Researcher: The target is a DUF3768 domain-containing protein from Alphaproteobacteria, possibly just one domain of it. Its binding site spans a strand and the neighbouring helices and loops.

The target sequence is: MSGTKQEHRLVHMTDETDGSRETRTARIRELNDLLRKERSGGYMCVSDGVVALGYEVFCEIREKVKAFDAFTPANDPYGEHDFGSLVHNGNEIFWKIDYYDKSETDASPDPTDPSVTNRIITIMLAREY

The starting design, a 66-residue minibinder, is: MKTRLTIRERRMRDAGGNLVPRYEVIEERDGEPDVPYRISKDALLRLLRQNADKLEYTLIDDDDDE

This is the structural model for those sequences.
């Protein structure tokens, strides 16, 4: 019965040093940018709806996702670069990065550590989200 | 110049935990390989059907990756 539920270890957001939280966020952003911009360190999933737009349109959408840099505090409040939207030929496209464990059945235990993380970028129509 | 696709079928779990087929596609565009992407069987068939004269493909199994 060790570790009872009444033993609270308070994890205050303010108890993390700004440097430690900023370092974790910067590491996550770095890994996410490597996947999106350099196509390295993860996997890509593409929805049926995006493929159905046609192969050349699909290729154009992939290049727009690679080139995306329109992050703002409003649309990227945690600074992780893990989500964005764009319009291509009148189609609203979402892309997002999720962090799974290696079996891809649960969330990653540590998104800063590629050895325990399968990082997946998914490109989809907004209506498929 | 044609785009080359190397295609592997994989069984992956969906959100409900069911094993479903996914096709992992490695394509070379402009002579550069890209990160593999995963699509459904129906999406793969659509891609190949629409671009039959522009695409070359090779189907591989797990042993051929070595």
């Amino acid at each position: 019965m060790s570790g009872t539920k009444q033993e609270h270890r308070l994890v205050h957001m303010t108890d993390e040093t700004d440097g430690s939280r900023e370092t974790r966020t910067a590491r996550i952003r770095e890994l996410n940018d490597l996947l999106r911009k350099e196509r390295s360190g993860g996997y890509m999933c593409v929805s049926d709806g995006v493929v159905a737009l046609g192969y050349e349109v699909f290729c154009e959408i992939r290049e727009k996702v690679k080139a995306f840099d329109a992050f703002t505090p409003a649309n990227d409040p945690y600074g992780e670069h893990d989500f964005g939207s764009l319009v291509h030929n009148g189609n609203e496209i979402f892309w997002k990065i999720d962090y799974y464990d290696k079996s891809e059945t649960d969330a990653s235990p540590d998104p800063t550590d590629p050895s325990v993380t399968n990082r997946i970028i998914t490109i989809m129509l907004a209506r498929e989200y | 110049m044609k785009t080359r696709l190397t295609i592997r079928e994989r069984r992956m779990r969906d959100a409900g935990g069911n094993l479903v087929p996914r096709y992992e596609v490695i394509e070379e565009r402009d002579g550069e390989p890209d990160v593999p992407y995963r699509i459904s069987k129906d999406a793969l068939l659509r891609l190949l059907r629409q671009n039959a004269d522009k695409l070359e493909y090779t189907l591989i199994d797990d042993d051929d990756d070595e």

Modeller: All the structures and outcomes here are computed predictions, with no experimental check. Each design is compared with the baseline, meaning the best design so far.

Researcher: Is D34Q in the binder a gain-of-affinity substitution?

Modeller: No, predicted affinity is about unchanged, so the baseline stays. Asp34, in a binder loop, forms a salt bridge with target Arg39, while glutamine finds no lasting partner. That bridge appears dispensable.

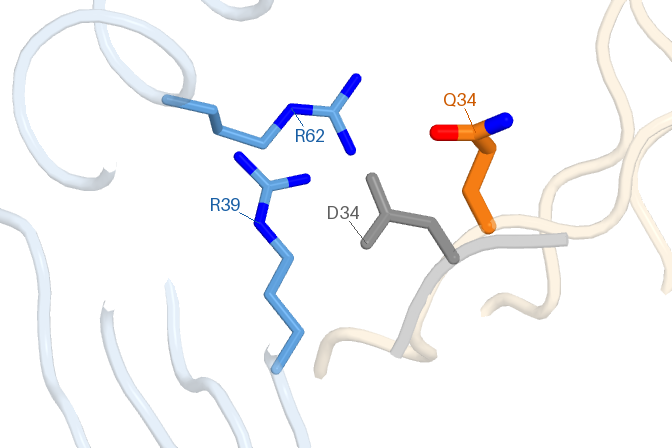
D34Q is shown near target Arg39 and Arg62, with the old side chain gray, the new one orange and target residues blue. Here and below, any dashes link polar atoms that lie close in one sampled model; the text follows the consensus of the predictions, so the two can differ.

Researcher: With I39M, is binding tightened or loosened?

Modeller: Loosened, by the look of the prediction, so isoleucine stays. Either residue, on the binder's third strand, rests against target Val46. With methionine, however, binder Glu27 loses its packing against target Tyr55, and binder Tyr37 against target Val46. The longer, more flexible side chain may unsettle the surrounding fit.

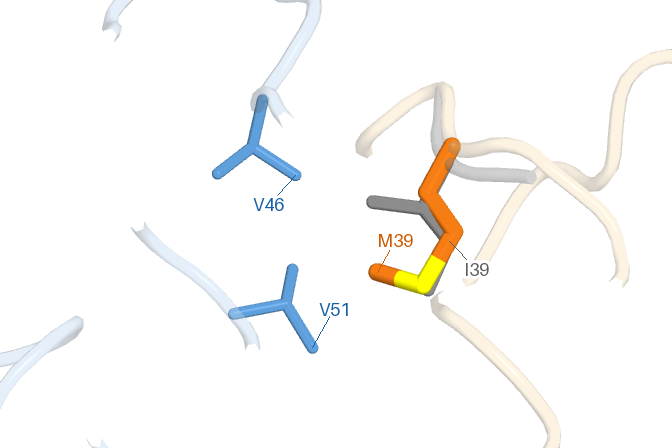
I39M is shown with target Val46 and Val51.

Researcher: Could you say whether E27P+R29L+Q50R is favourable for binding?

Modeller: It is predicted to be very unfavourable and is dropped. In the baseline, Glu27 on the binder's second strand lies against target Tyr55, hydrogen-bonds to it and forms a salt bridge with target Arg62. Binder loop residue Arg29 touches target Cys59, and binder helix residue Gln50 grazes target Val51 and Gly54. The new design cannot be placed reliably, and no single change can be blamed.

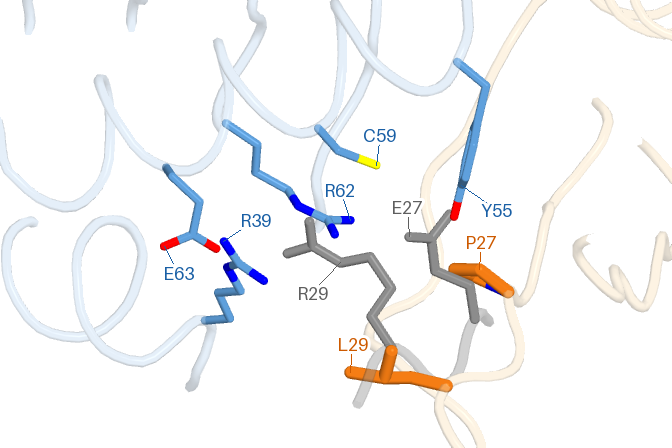
E27P and R29L are shown with target Tyr55, Cys59 and Arg62.

Researcher: Does E24G+R29Y+K54R strengthen binding?

Modeller: No, predicted binding gets weaker, and the baseline stands. Binder Glu24, on the second strand, has no stable target contact, and binder loop residue Lys54 only brushes target Glu56. Replacing binder Arg29 removes a positive charge near target Arg62, which might seem helpful, but this design's placement is too uncertain for contacts to explain the result.

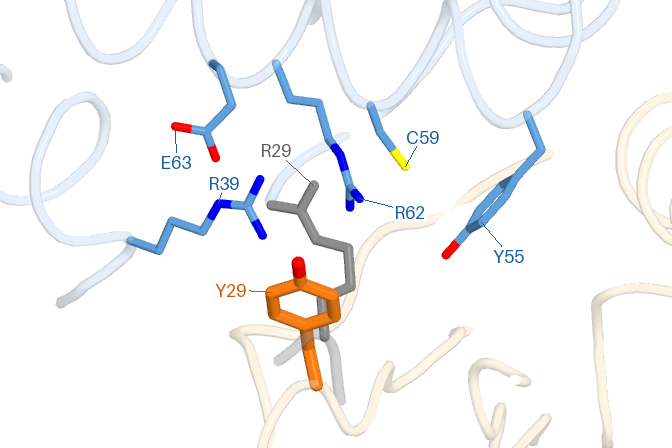
R29Y is shown with target Tyr55, Cys59 and Arg62.

Researcher: Is R38I a gain-of-affinity substitution?

Modeller: Yes, predicted affinity improves, and R38I joins the baseline. Binder Arg38, on the third strand, lies against target Tyr43 and Cys45, while its backbone hydrogen-bonds to that of target Met44 and Val46. Isoleucine keeps all this but gives up a salt bridge to target Glu104. A hydrophobic, beta-branched residue probably suits both the strand pairing and the surface it covers.

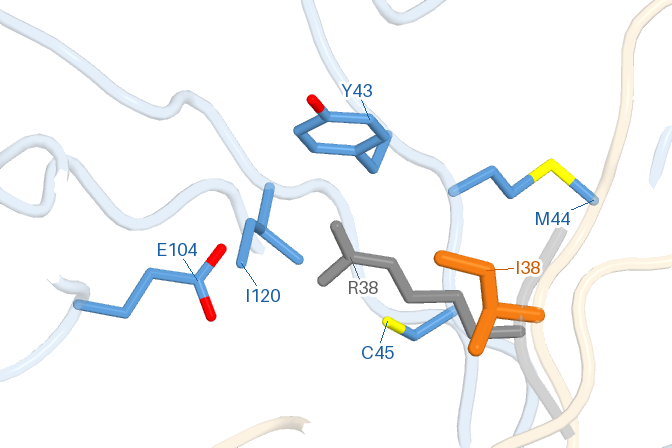
R38I is shown with target Tyr43, Met44, Cys45 and Glu104.

Researcher: With V35P, is binding tightened or loosened?

Modeller: Tightened, according to the prediction, so V35P is carried forward too. Valine in this binder loop touches target Arg39; proline does the same, and a backbone hydrogen bond to that arginine appears. Its ring may hold the loop in a shape suited to binding.

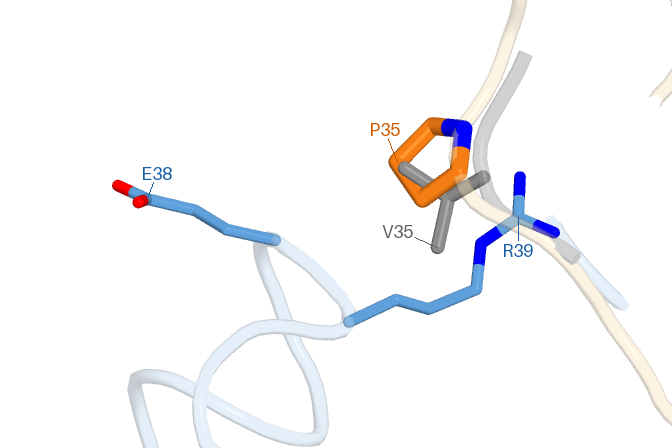
V35P is shown with target Glu38 and Arg39.

Researcher: Is D42E a favourable change?

Modeller: It is predicted to be neutral and is not kept. Asp42, in the binder's helix, has no persistent target contact. The longer glutamate only just reaches target Asp48, apparently to little effect.

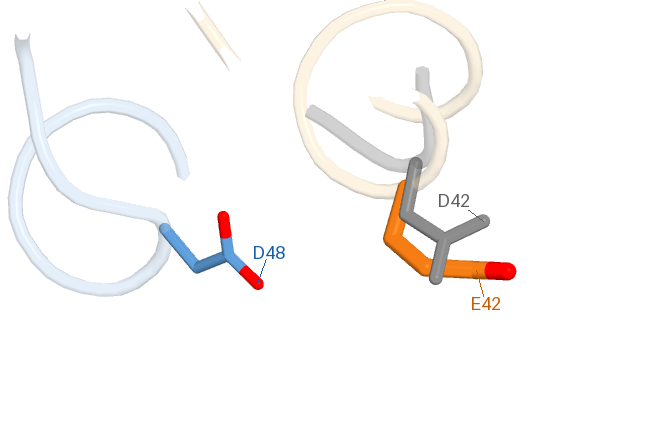
D42E is shown with target Asp48.

Researcher: Does R10W+Y37V+A43L strengthen binding?

Modeller: No, modelled binding gets much weaker, so the baseline holds. There, Arg10 on the binder's first strand meets target Tyr43, Tyr37 on its third strand covers target Met44, Val46, Phe58 and Arg62, and Ala43 in its helix sits against target Asp48 and Val51. No dependable arrangement emerges for the new design. Shrinking the tyrosine or crowding the alanine's space could hurt, but this design cannot separate the effects.

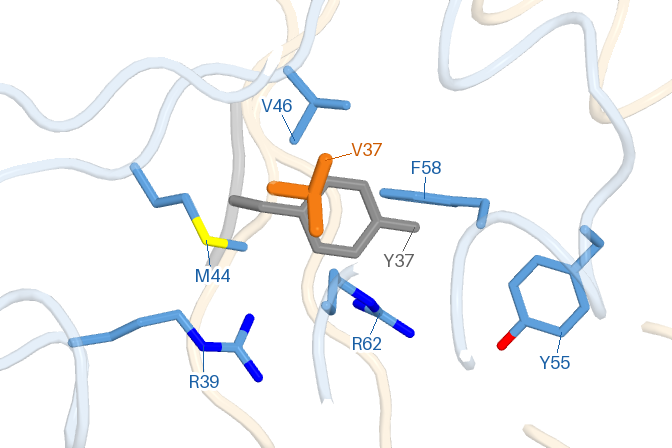
Y37V, laid onto the earlier design's pose, is shown with target Met44, Val46, Phe58 and Arg62.

Researcher: Does M12R+P36F+A43R bring a gain of affinity?

Modeller: No, predicted affinity falls sharply, and the changes are discarded. In the baseline, Met12 on the binder's first strand touches target Cys45, and binder loop residue Pro36 skims target Arg39 and Met44. Arginine may be too bulky where binder Ala43 meets target Asp48 and Val51, but with three changes and no trustworthy placement, that is conjecture.

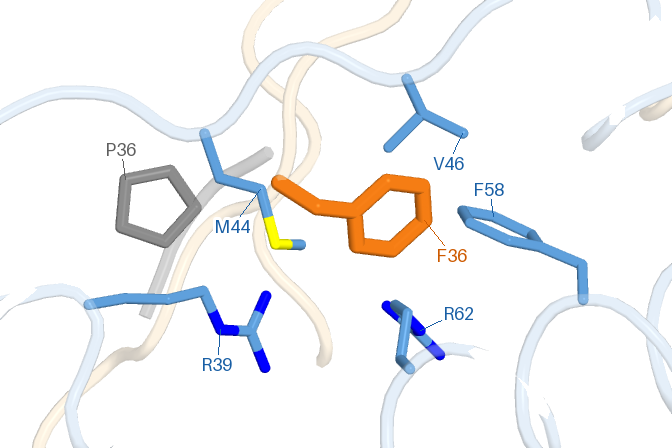
P36F, laid onto the earlier design's pose, is shown with target Arg39 and Met44.

Researcher: With A43G alone, is binding tightened or loosened?

Modeller: Loosened, as modelled, so alanine stays. Without the methyl group, the binder hardly reaches target Asp48 and Val51 at this position, and binder Met12 also loses target Cys45. Alanine seems to fill a small space, and it generally stabilises a helix better than glycine.

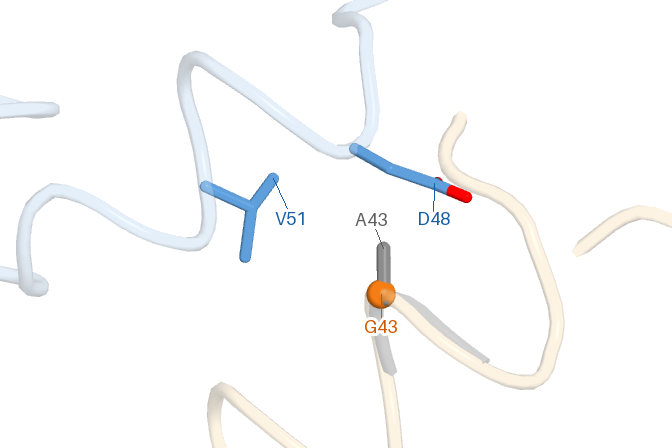
A43G is shown with target Asp48 and Val51.

Researcher: Could you say whether E27G is favourable?

Modeller: It is strongly unfavourable in the prediction and is not adopted. Glycine loses the glutamate's packing and hydrogen bond with target Tyr55 and its salt bridge with target Arg62. Binder Met12, Tyr37 and Lys54 also lose contacts with target Cys45, Arg62 and Glu56, respectively. A new salt bridge from binder Asp34 to target Arg62 evidently fails to compensate.

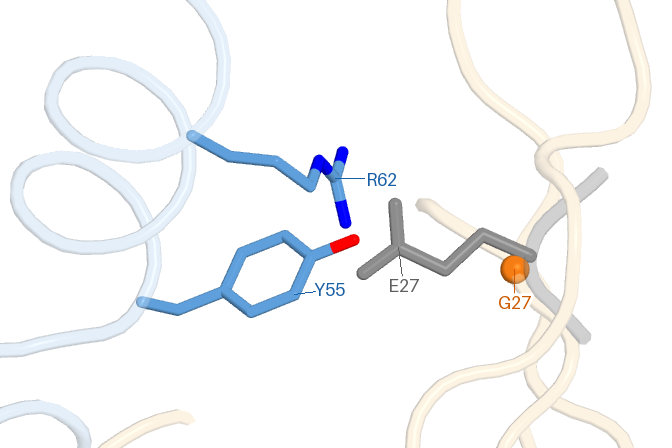
E27G is shown with target Tyr55 and Arg62.

Researcher: Does E27M strengthen binding?

Modeller: No, predicted binding stays about the same, and glutamate remains. Methionine loses the hydrogen bond and salt bridge but still leans on target Tyr55. Compared with glycine, that suggests covering the ring matters more than charge. Other shifts complicate this reading: binder Arg29 gains contacts with target Tyr55 and Glu56, and binder Asp34 hydrogen-bonds to that tyrosine, while binder Met12 and Arg13 lose target Cys45 and Thr105.

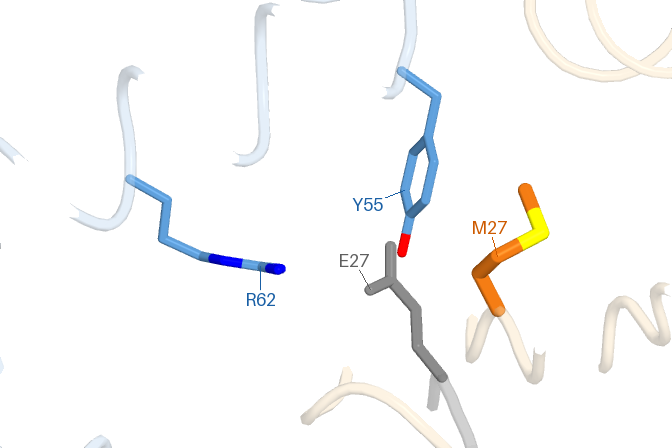
E27M is shown with target Tyr55 and Arg62.

Researcher: Is R10Y a gain-of-affinity substitution?

Modeller: No, it reduces computed affinity, so arginine stays. Binder Arg10 lies against target Tyr43, whereas tyrosine makes no consistent target contact. The flexible arginine may reach a surface that the rigid ring cannot.

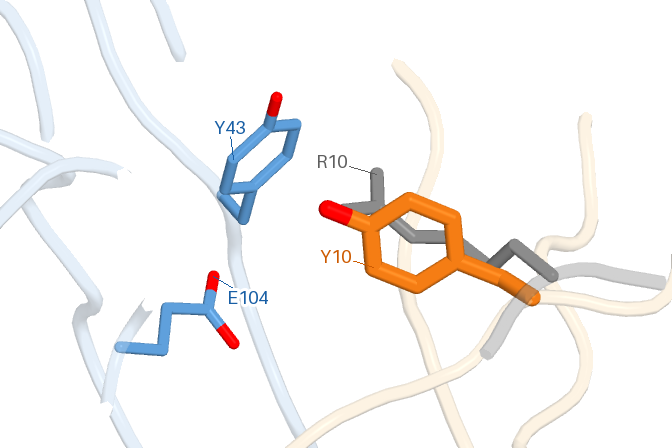
R10Y is shown with target Tyr43 and Glu104.

Researcher: With Y37Q, is binding tightened or loosened?

Modeller: Greatly loosened, the prediction suggests, so tyrosine stays. Glutamine still touches target Phe58 and Arg62, adding a hydrogen bond to the latter and contact with target Arg39, but it loses target Met44 and Val46. Binder Ile39 shifts from target Val46 to Val51, and binder Asp34 gains a salt bridge with target Arg39. New polar contacts seem a poor substitute for an aromatic ring on this hydrophobic patch.

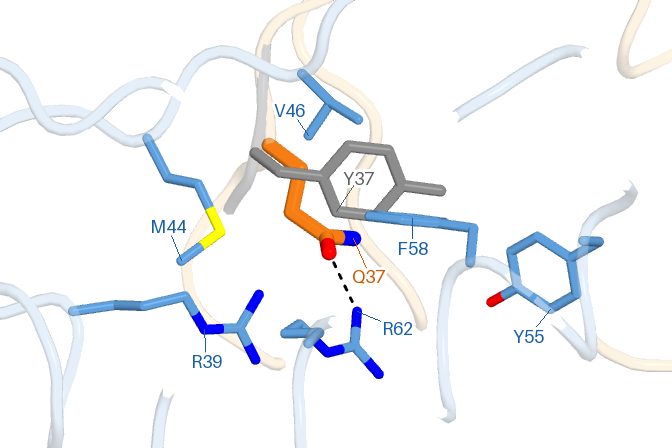
Y37Q is shown with target Arg39, Met44, Val46, Phe58 and Arg62.

Researcher: Is R46I+R49K+K54L favourable for binding?

Modeller: Yes, it is predicted to be favourable and becomes the baseline. In the binder's helix, Ile46 rests on target Ala52 as arginine did, and position 49 has no lasting contact either way. In the following loop, Leu54 trades lysine's salt bridge with target Glu56 for packing against target Tyr55 and Glu56. Binder Asn51 gains a hydrogen bond to the backbone of target Tyr55, while binder Met12 loses target Cys45. Better coverage of the tyrosine may explain the gain, though none of the changes is tested alone.

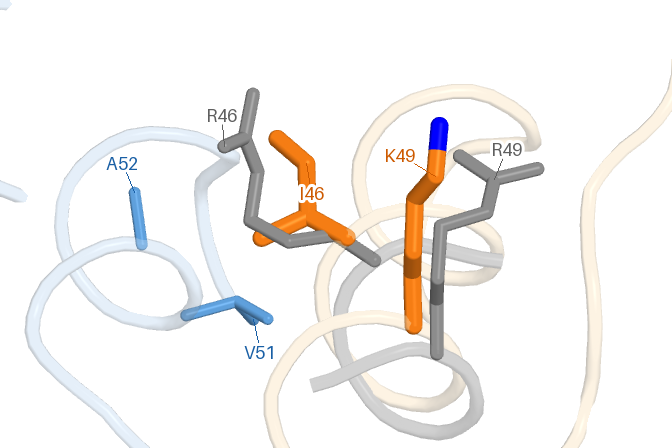
R46I and R49K are shown with target Val51 and Ala52.

Researcher: Does D42E strengthen binding on this baseline?

Modeller: No, expected binding again stays about the same, and aspartate remains. Both residues now put a negative charge close to target Asp48, so any repulsion presumably persists.

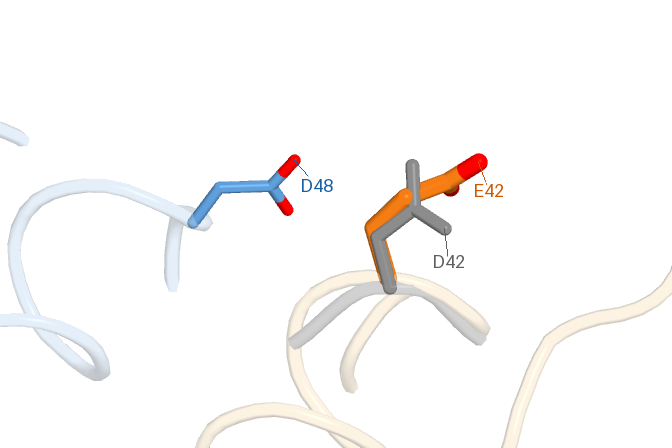
D42E is shown beside target Asp48.

Researcher: Is D65N a gain-of-affinity substitution?

Modeller: No, predicted affinity is essentially unchanged, and the baseline stays. Neither residue engages the target steadily from this position in the binder's tail.

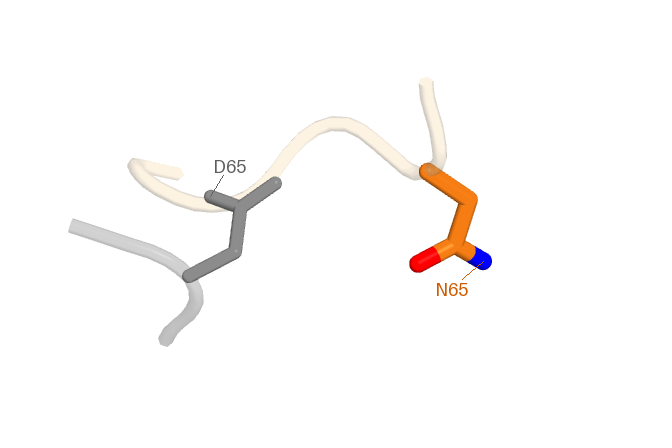
D65N is shown with the old binder laid onto the new pose and no target residue close enough to draw.

Researcher: With P35V+I38L+A43S, is binding tightened or loosened?

Modeller: Much loosened in the prediction, so the changes are dropped. Binder Val35 and Leu38 keep their predecessors' contacts, including the backbone hydrogen bond to target Arg39, which therefore does not require proline. Binder Ser43 still touches target Val51 and now hydrogen-bonds to target Asp48, while binder Ile46 loses target Ala52. These modest differences do not explain so large a drop.

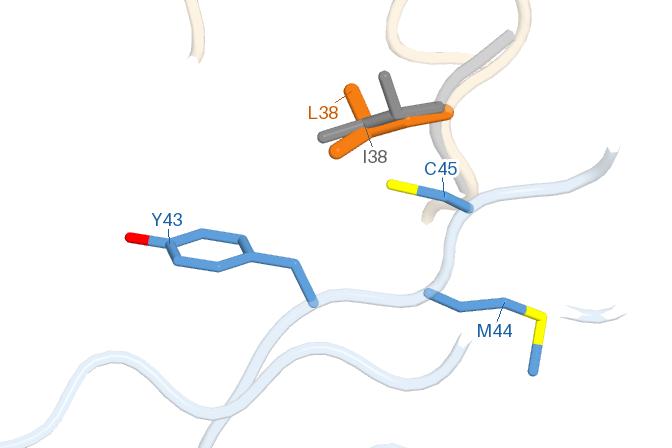
I38L is shown with target Tyr43, Met44 and Cys45.

Researcher: Which design is best overall?

Modeller: The one carrying V35P+R38I+R46I+R49K+K54L. It is predicted to bind far better than the start, with a confidently modelled interface.

Its sequence is: MKTRLTIRERRMRDAGGNLVPRYEVIEERDGEPDPPYIISKDALLILLKQNADLLEYTLIDDDDDE

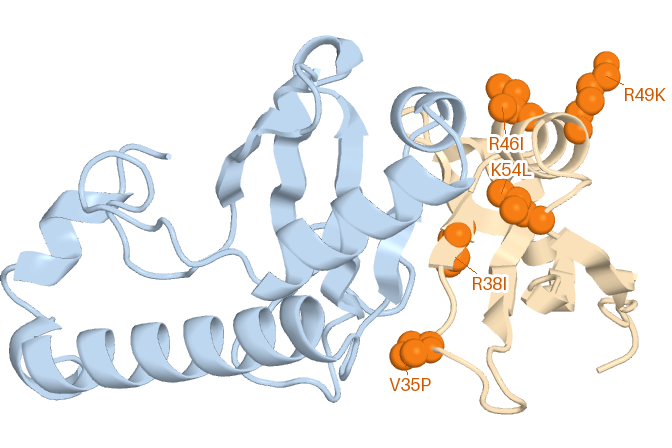
The whole final complex is shown with the target pale blue, the binder pale orange and side chains that differ from the start as orange spheres.

Researcher: What does this target want from a binder?

Modeller: The predictions favour a binder strand paired with the target's strand at Met44 and Val46. On the binder, they favour aromatic Tyr37 over the hydrophobic patch, branched isoleucines at 38 and 39, and proline at 35 in the preceding loop. Binder Arg10 is preferred to tyrosine, and small Ala43 suits the spot against target Asp48 and Val51.

They also favour surrounding target Tyr55, with glutamate or methionine at binder position 27, alongside binder Leu47, Asn51, Leu54 and Leu55. The evidence for binder Ile46, Lys49 and Leu54 applies only to the group.

The binder changes to avoid are glycine at 27 or 43, glutamine at 37 and methionine at 39. Several salt bridges appear expendable, while close-fitting nonpolar contact seems to carry much of the predicted binding.